The target is a PknH-like extracellular domain-containing protein from Mycobacterium, and the sequence used here may cover just one domain. The site takes in its N-terminal tail, a helix, several strands with hydrophobic and aromatic side chains, and loops that carry acidic residues. The binder is an antibody Fv.

Target sequence: MAPINEITNTVAVYPDATAARGALNQLNATLDQCVSLHHTGYDFVLNKPDTQTLKLSSDGWIHLYTVKSSVLVSVGVLGIEPTEQVADRVLQTVTDRIK

Starting binder: VH: QVQLVQSGAEVKKPGASVKVSCKGSGYNFKAYKIHWVRQAPGQRLEWIGEIRPRSGETKYNQKFKGRVTLTVDISASTAYMELSSLRSEDTAVYYCARDFRFPGGVPSLDIWGQGTLVTVSS VL: DVVMTQSPLSLPVTPGEPASISCRSSQSLVDLMGLTHLNWYLQKPGQSPQLLIYGVSNRFSGVPDRFSGSGSGTDFTLKISRVEAEDVGVYYCMQSLTLPLTFGQGTKVEIK

None of these binders has been made or tested, so every structure and every effect on binding is a prediction. Each variant is compared with the working design, the best one up to that point. Binder residues are marked VH or VL, and unmarked residues belong to the target. Numbering runs sequentially along each chain and follows no antibody scheme.

The first design combines VH K33V, VH F100L and VH D110K. Beforehand, the lysine in CDR-H1 forms a salt bridge with D43, while in CDR-H3 the phenylalanine rests on P3 and L78 and the aspartate grazes A2 and P3. Predicted binding is weaker, so the start remains the working design. The new lysine lies against A2 and P3, but the valine loses D43 and the leucine keeps only L78. Either loss could be responsible.

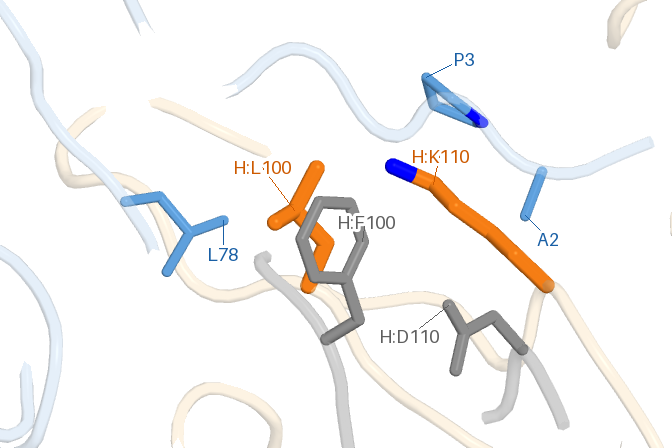
VH F100L and VH D110K beside A2, P3 and L78, with old side chains in gray, new ones in orange and target residues in blue. Only one of the repeated predictions is pictured each time, with dashes for its possible hydrogen bonds; the discussion ignores those that don't recur across predictions.

VH D99F replaces a CDR-H3 aspartate that has no lasting contact with the target. This design is predicted to bind better and becomes the working design. The phenylalanine settles against T40, so the gain plausibly comes from trading an unpaired charge for nonpolar packing.

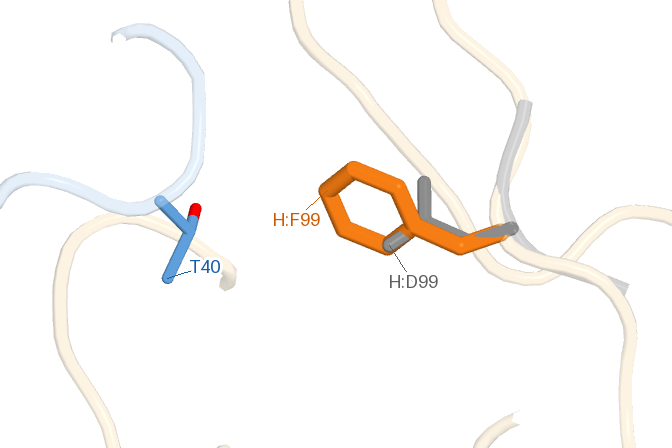
VH D99F with the target's T40.

Next come VL D31S and VL L99V. The CDR-L1 aspartate leans on Y42 and hydrogen-bonds to it, and the CDR-L3 leucine touches T40. Predicted affinity is far lower, and both substitutions are dropped. The model cannot place this binder reliably, leaving no new contacts to read. Shortening both side chains may loosen the hold on that target loop.

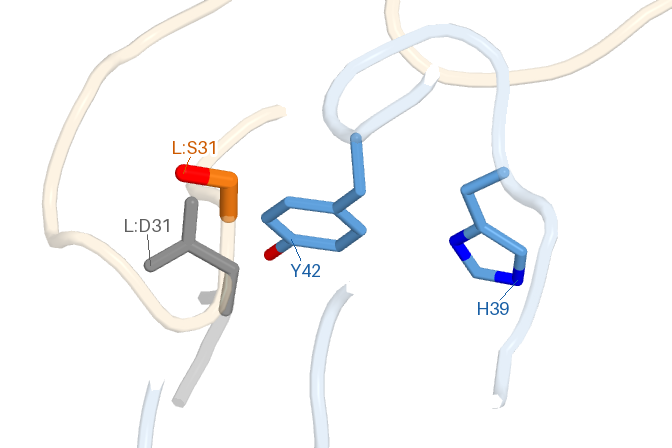
VL D31S near H39 and Y42.

VH A31D alters a CDR-H1 alanine that only brushes D59 and G60. Predicted binding is about the same, and the alanine stays. The aspartate fits more closely against both residues but also approaches the negative E81, so packing and repulsion may cancel.

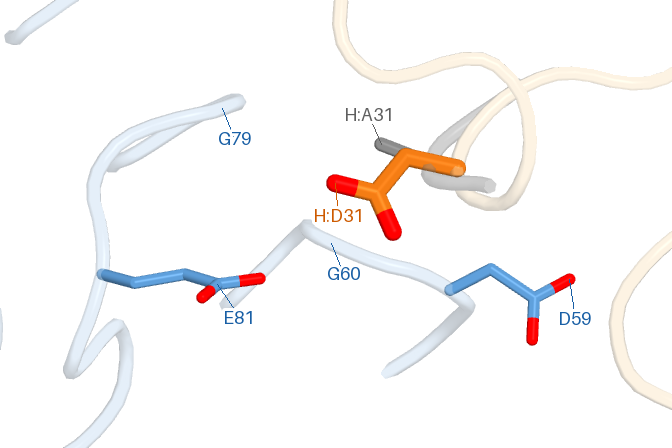
VH A31D among D59, G60, G79 and E81.

Another design brings together VH R54Y, VL L32H and VL S96Q. The CDR-H2 arginine pairs with D59 and E81, the CDR-L1 leucine meets Q33 and L37 on the helix, and the CDR-L3 serine bonds to T40 through its backbone. By the model, this variant is less likely to bind, and it is set aside. Both VL positions keep their contacts. The tyrosine touches D59 without a salt bridge, and nearby VH R52 loses its own bridge to D59. Poorer charge pairing may contribute, though no single substitution can be blamed.

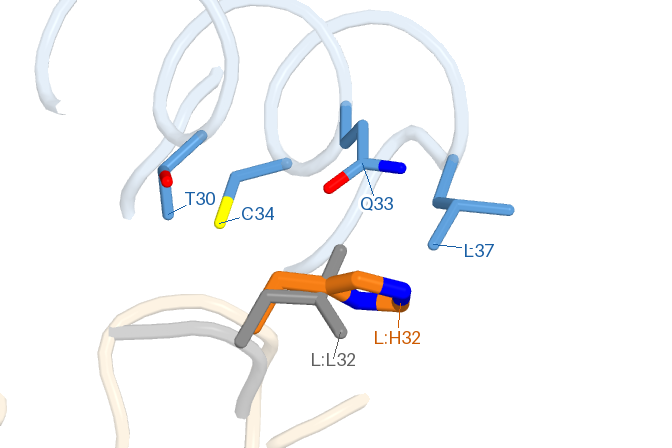
VL L32H facing T30, Q33, C34 and L37.

VH E50M removes a CDR-H2 negative charge close to D43, while VH R98Y replaces a CDR-H3 arginine that hydrogen-bonds to the backbone of P3. Predicted affinity hardly moves, and neither is kept. The methionine has no settled partner and the tyrosine only skims A2 and P3. Relief from repulsion may offset the lost bond.

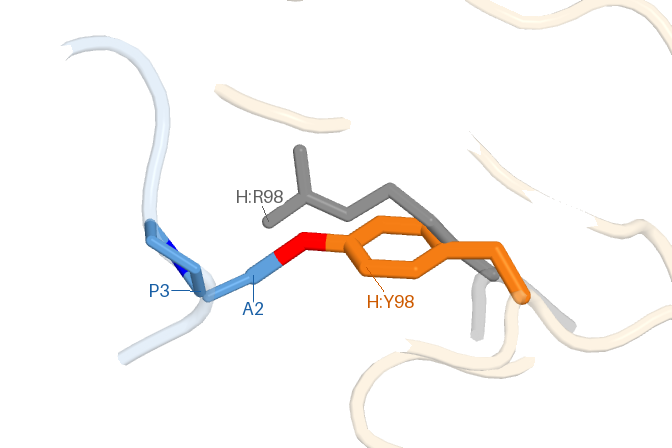
VH R98Y next to A2 and P3.

VH K30N changes a CDR-H1 lysine at the fringe of D59 and E81. The design is predicted to bind about as well, so the lysine remains. The asparagine makes only faint contact with D59, which suggests that this position contributes little.

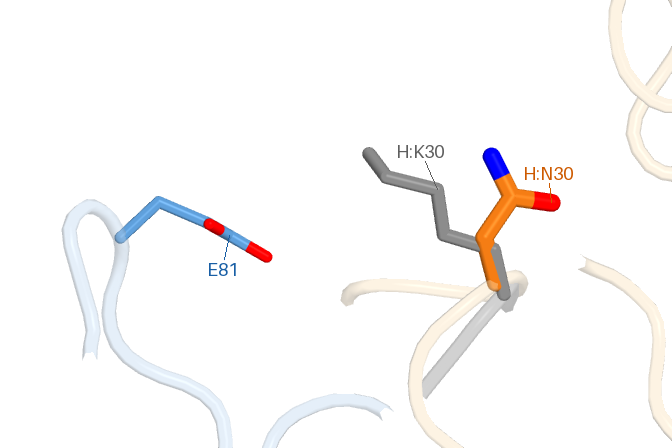
VH K30N with E81.

The next design carries VH F99W, VH R101S and VL T98I. In CDR-H3, the phenylalanine sits on T40, and the arginine touches W61 and bonds to the backbone of G41. The CDR-L3 threonine just reaches H39 and T40. Predicted binding is stronger, and all three enter the working design. The tryptophan stays on T40, the serine's backbone hydrogen-bonds to W61, and the isoleucine meets H39. VH F102 also gains contact with W61. A smaller neighbor may let it settle there, but the three effects cannot be separated.

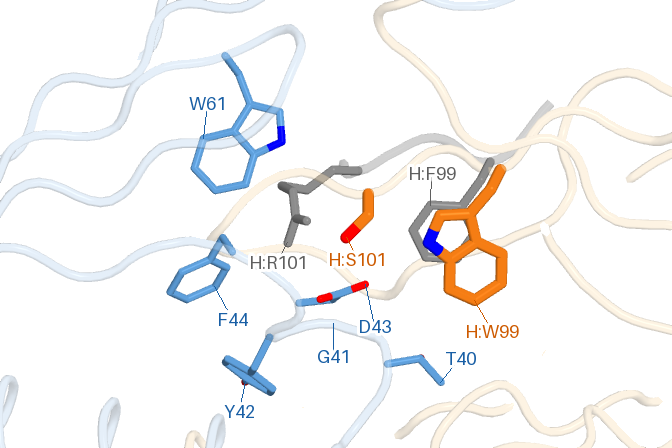
VH R101S and VH F99W with T40, G41, Y42, D43, F44 and W61.

VH A31D now returns alongside VH G105R. The alanine lightly touches D59 and G60, and the CDR-H3 glycine has no consistent partner. Predicted affinity is higher, and both substitutions are carried forward. The aspartate again presses against D59 and G60 near E81, while the arginine only grazes P3. Since VH A31D alone makes no clear difference in the earlier background, the arginine may be helping, perhaps by adding positive charge near an acidic site. It is never tried alone, however, and the contacts do not explain the gain.

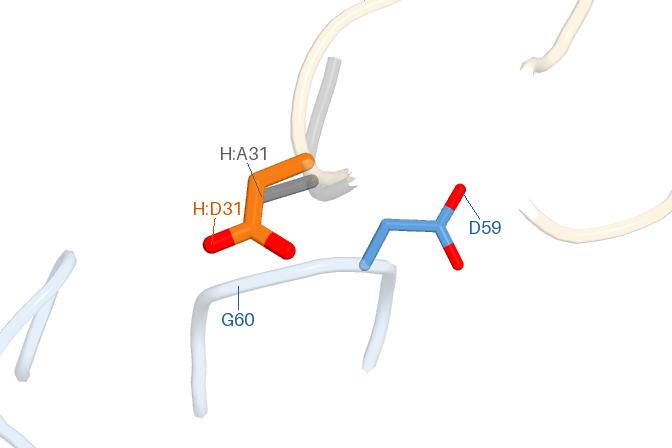
VH A31D beside D59 and G60.

VH F102V, VL D31F and VL L32F are tried together. The CDR-H3 phenylalanine covers W61, G76, V77 and L78, the aspartate bonds to Y42, and the leucine lies along Q33, C34 and L37. This design is predicted to bind much worse and is discarded. The valine reaches only W61 and L78. Both new rings find contacts on the helix and Y42, but the hydrogen bond to Y42 disappears, as does the one from VH R52 to the backbone of D43. The rings may shift the binder's seating while the valine leaves the strands less covered.

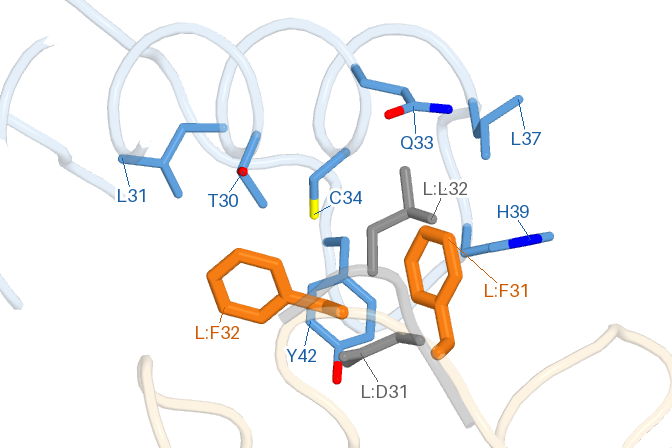
VL L32F and VL D31F amid T30, L31, Q33, C34, L37, H39 and Y42.

VH R52M replaces a CDR-H2 arginine that forms salt bridges with D43 and D59 and bonds to the backbone of D43. Predicted binding is weaker, so the arginine stays. Methionine still touches D59 but makes none of those polar interactions. This position appears to need charge and hydrogen-bond donors as well as length.

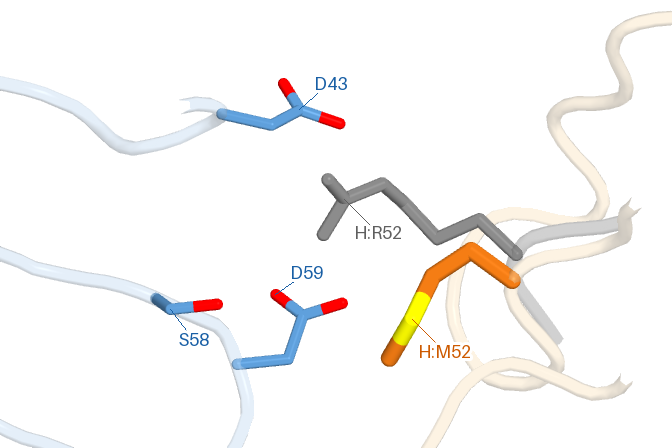
VH R52M with D43, S58 and D59.

In the same loop, VH R54E reverses the charge of an arginine that currently rests on D59 and forms a salt bridge with it. Predicted affinity is essentially unchanged, and the working design stands. The glutamate still lies against D59, and VH K59 picks up a salt bridge with D43. Either the original bridge is worth little, as is common for exposed ones, or the new one compensates.

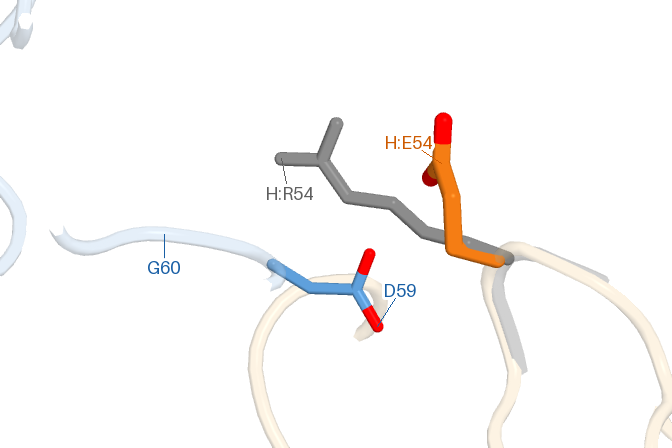
VH R54E near D59 and G60.

The following design joins VH S101T, VH P103T and VL S61R. The VH serine bonds to W61 through its backbone, the CDR-H3 proline sits on L56, W61 and H63, and the CDR-L2 serine touches M1 and bonds to its backbone. By the model, binding is about as likely as before, and none is adopted. The threonines add hydrogen bonds to W61 and H63, while the bond to M1 and the contact with L56 are lost. These changes may roughly balance.

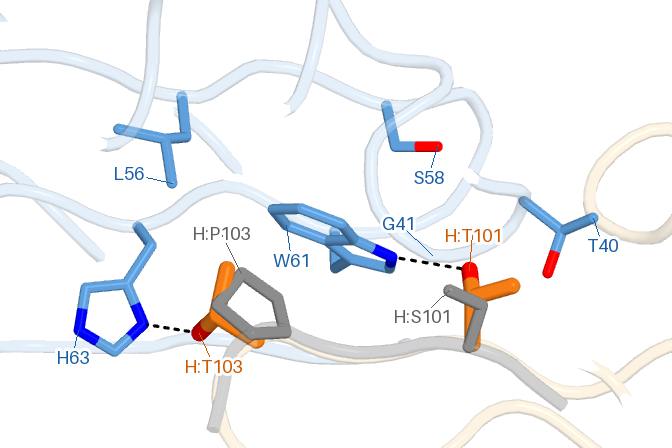
VH P103T and VH S101T with T40, G41, L56, S58, W61 and H63.

VL S61R also appears with VH R52G and VH R54Y. Going in, the serine holds M1, VH R52 bridges D43 and D59, and VH R54 pairs with D59. The combination is predicted to bind worse and is left behind. The new VL arginine keeps the M1 interactions and the tyrosine rests on D59, but the glycine makes no stable contact. Losing VH R52 is the likeliest cause, given the cost of replacing it alone.

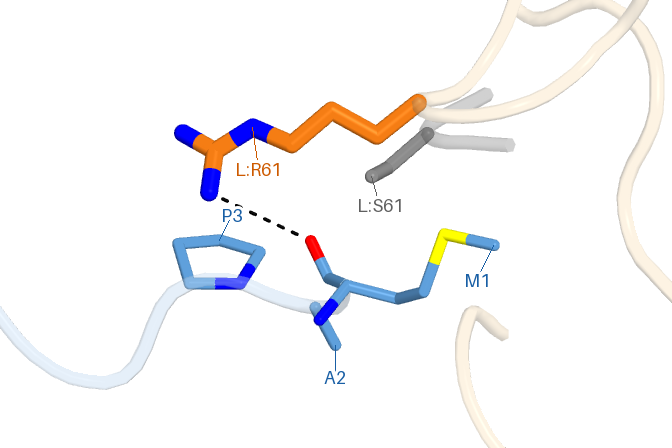
VL S61R alongside M1, A2 and P3.

VH K30H and VL D31Y change the lysine at the edge of D59 and E81 and the aspartate bonded to Y42. Predicted affinity is lower, and neither is retained. The histidine stays peripheral. The tyrosine contacts C34, H39 and Y42 and bonds to the backbone of C34, yet the hydrogen bond to Y42 is gone and VH R52 loses its hold on D43. A large ring here may gain local contacts by disturbing more valuable ones elsewhere.

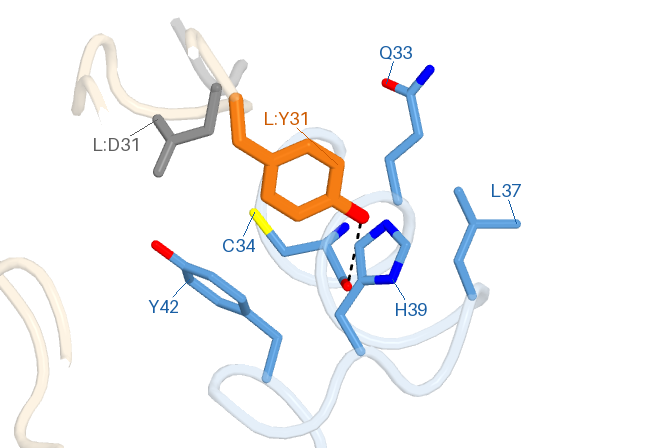
VL D31Y with Q33, C34, L37, H39 and Y42.

VH Y27F, VH P103N and VL I98N make up another design. The CDR-H1 tyrosine brushes I4, the proline lies on L56, W61 and H63, and the isoleucine now only skims H39 and T40. Predicted binding holds about level, so the working design is unchanged. The VH asparagine keeps the proline's partners and hydrogen-bonds to H63 and Y65, while the other two positions remain marginal. The new bonds may merely repay the cost of taking a polar group out of water.

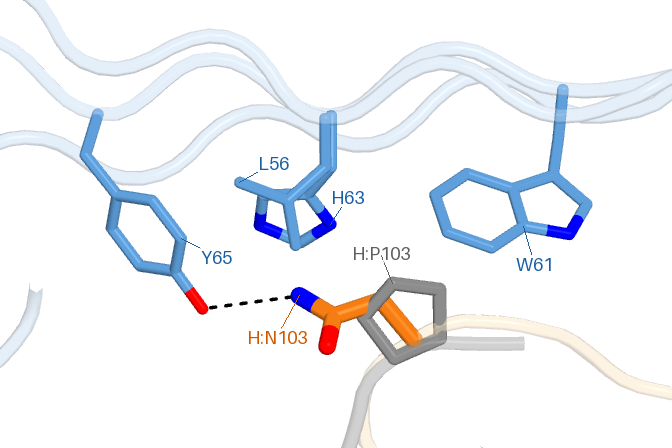
VH P103N facing L56, W61, H63 and Y65.

VH P103F, on its own, replaces that same proline over L56, W61 and H63. It is predicted to bind about equally well, and the proline stays. The ring keeps those partners and extends to L31, Y42, F44 and Y65. The position seems to accept varied side chains, though the contacts do not reveal why the added packing brings no benefit.

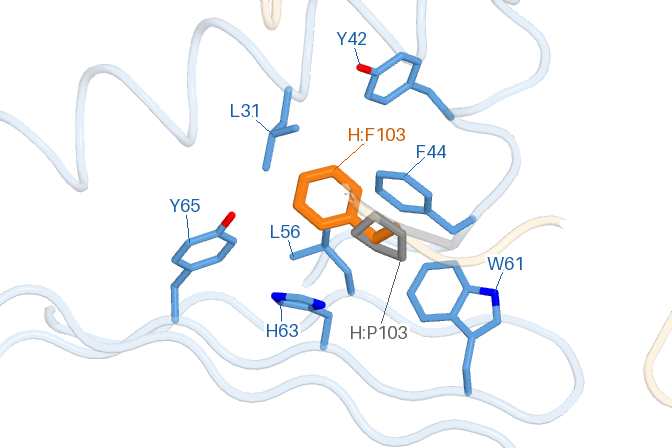
VH P103F among L31, Y42, F44, L56, W61, H63 and Y65.

The best design overall carries VH A31D, VH D99W, VH R101S, VH G105R and VL T98I, and its predicted binding is far stronger than that of the start.

Final binder: VH: QVQLVQSGAEVKKPGASVKVSCKGSGYNFKDYKIHWVRQAPGQRLEWIGEIRPRSGETKYNQKFKGRVTLTVDISASTAYMELSSLRSEDTAVYYCARWFSFPGRVPSLDIWGQGTLVTVSS VL: DVVMTQSPLSLPVTPGEPASISCRSSQSLVDLMGLTHLNWYLQKPGQSPQLLIYGVSNRFSGVPDRFSGSGSGTDFTLKISRVEAEDVGVYYCMQSLILPLTFGQGTKVEIK

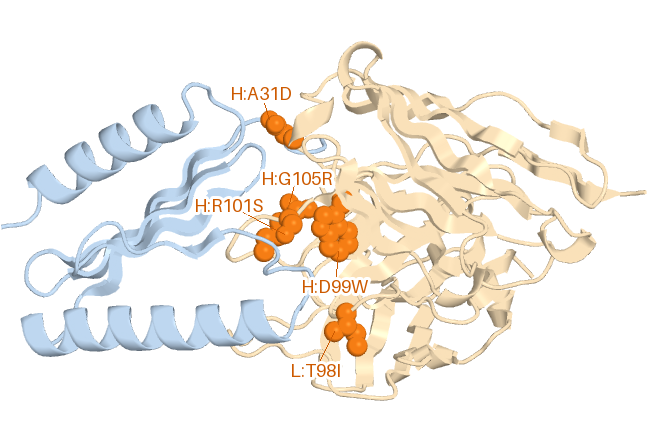
The whole final complex, with the target in pale blue, the binder in pale orange and side chains that differ from the start as orange spheres.

For this target, the predictions favor an aromatic CDR-H3 supported by a few well-placed polar residues. The clearest gain comes from an aromatic ring in place of aspartate at VH 99, against T40. The best design also lays VH F100 on P3 and L78 and VH F102 across the strands around W61, with a small serine between them. That serine and the arginine at VH 105 are favored only as parts of combinations. On the helix, the design keeps the nonpolar VL L32 and VL M33.

Among the polar residues, the predictions most clearly favor arginine at VH 52, bridging D43 and D59. They also support keeping VH K33 paired with D43 and VL D31 bonded to Y42, although those residues are only ever changed along with others. The things to avoid are an uncharged residue at VH 52, bulky rings at VL 31 and VL 32, and smaller side chains at VH 100 and VH 102, all of which appear only in designs with weaker predicted binding. VH 30, VH 54 and VH 103 look more permissive, and extra contacts at VH 103 leave predicted affinity about where it is.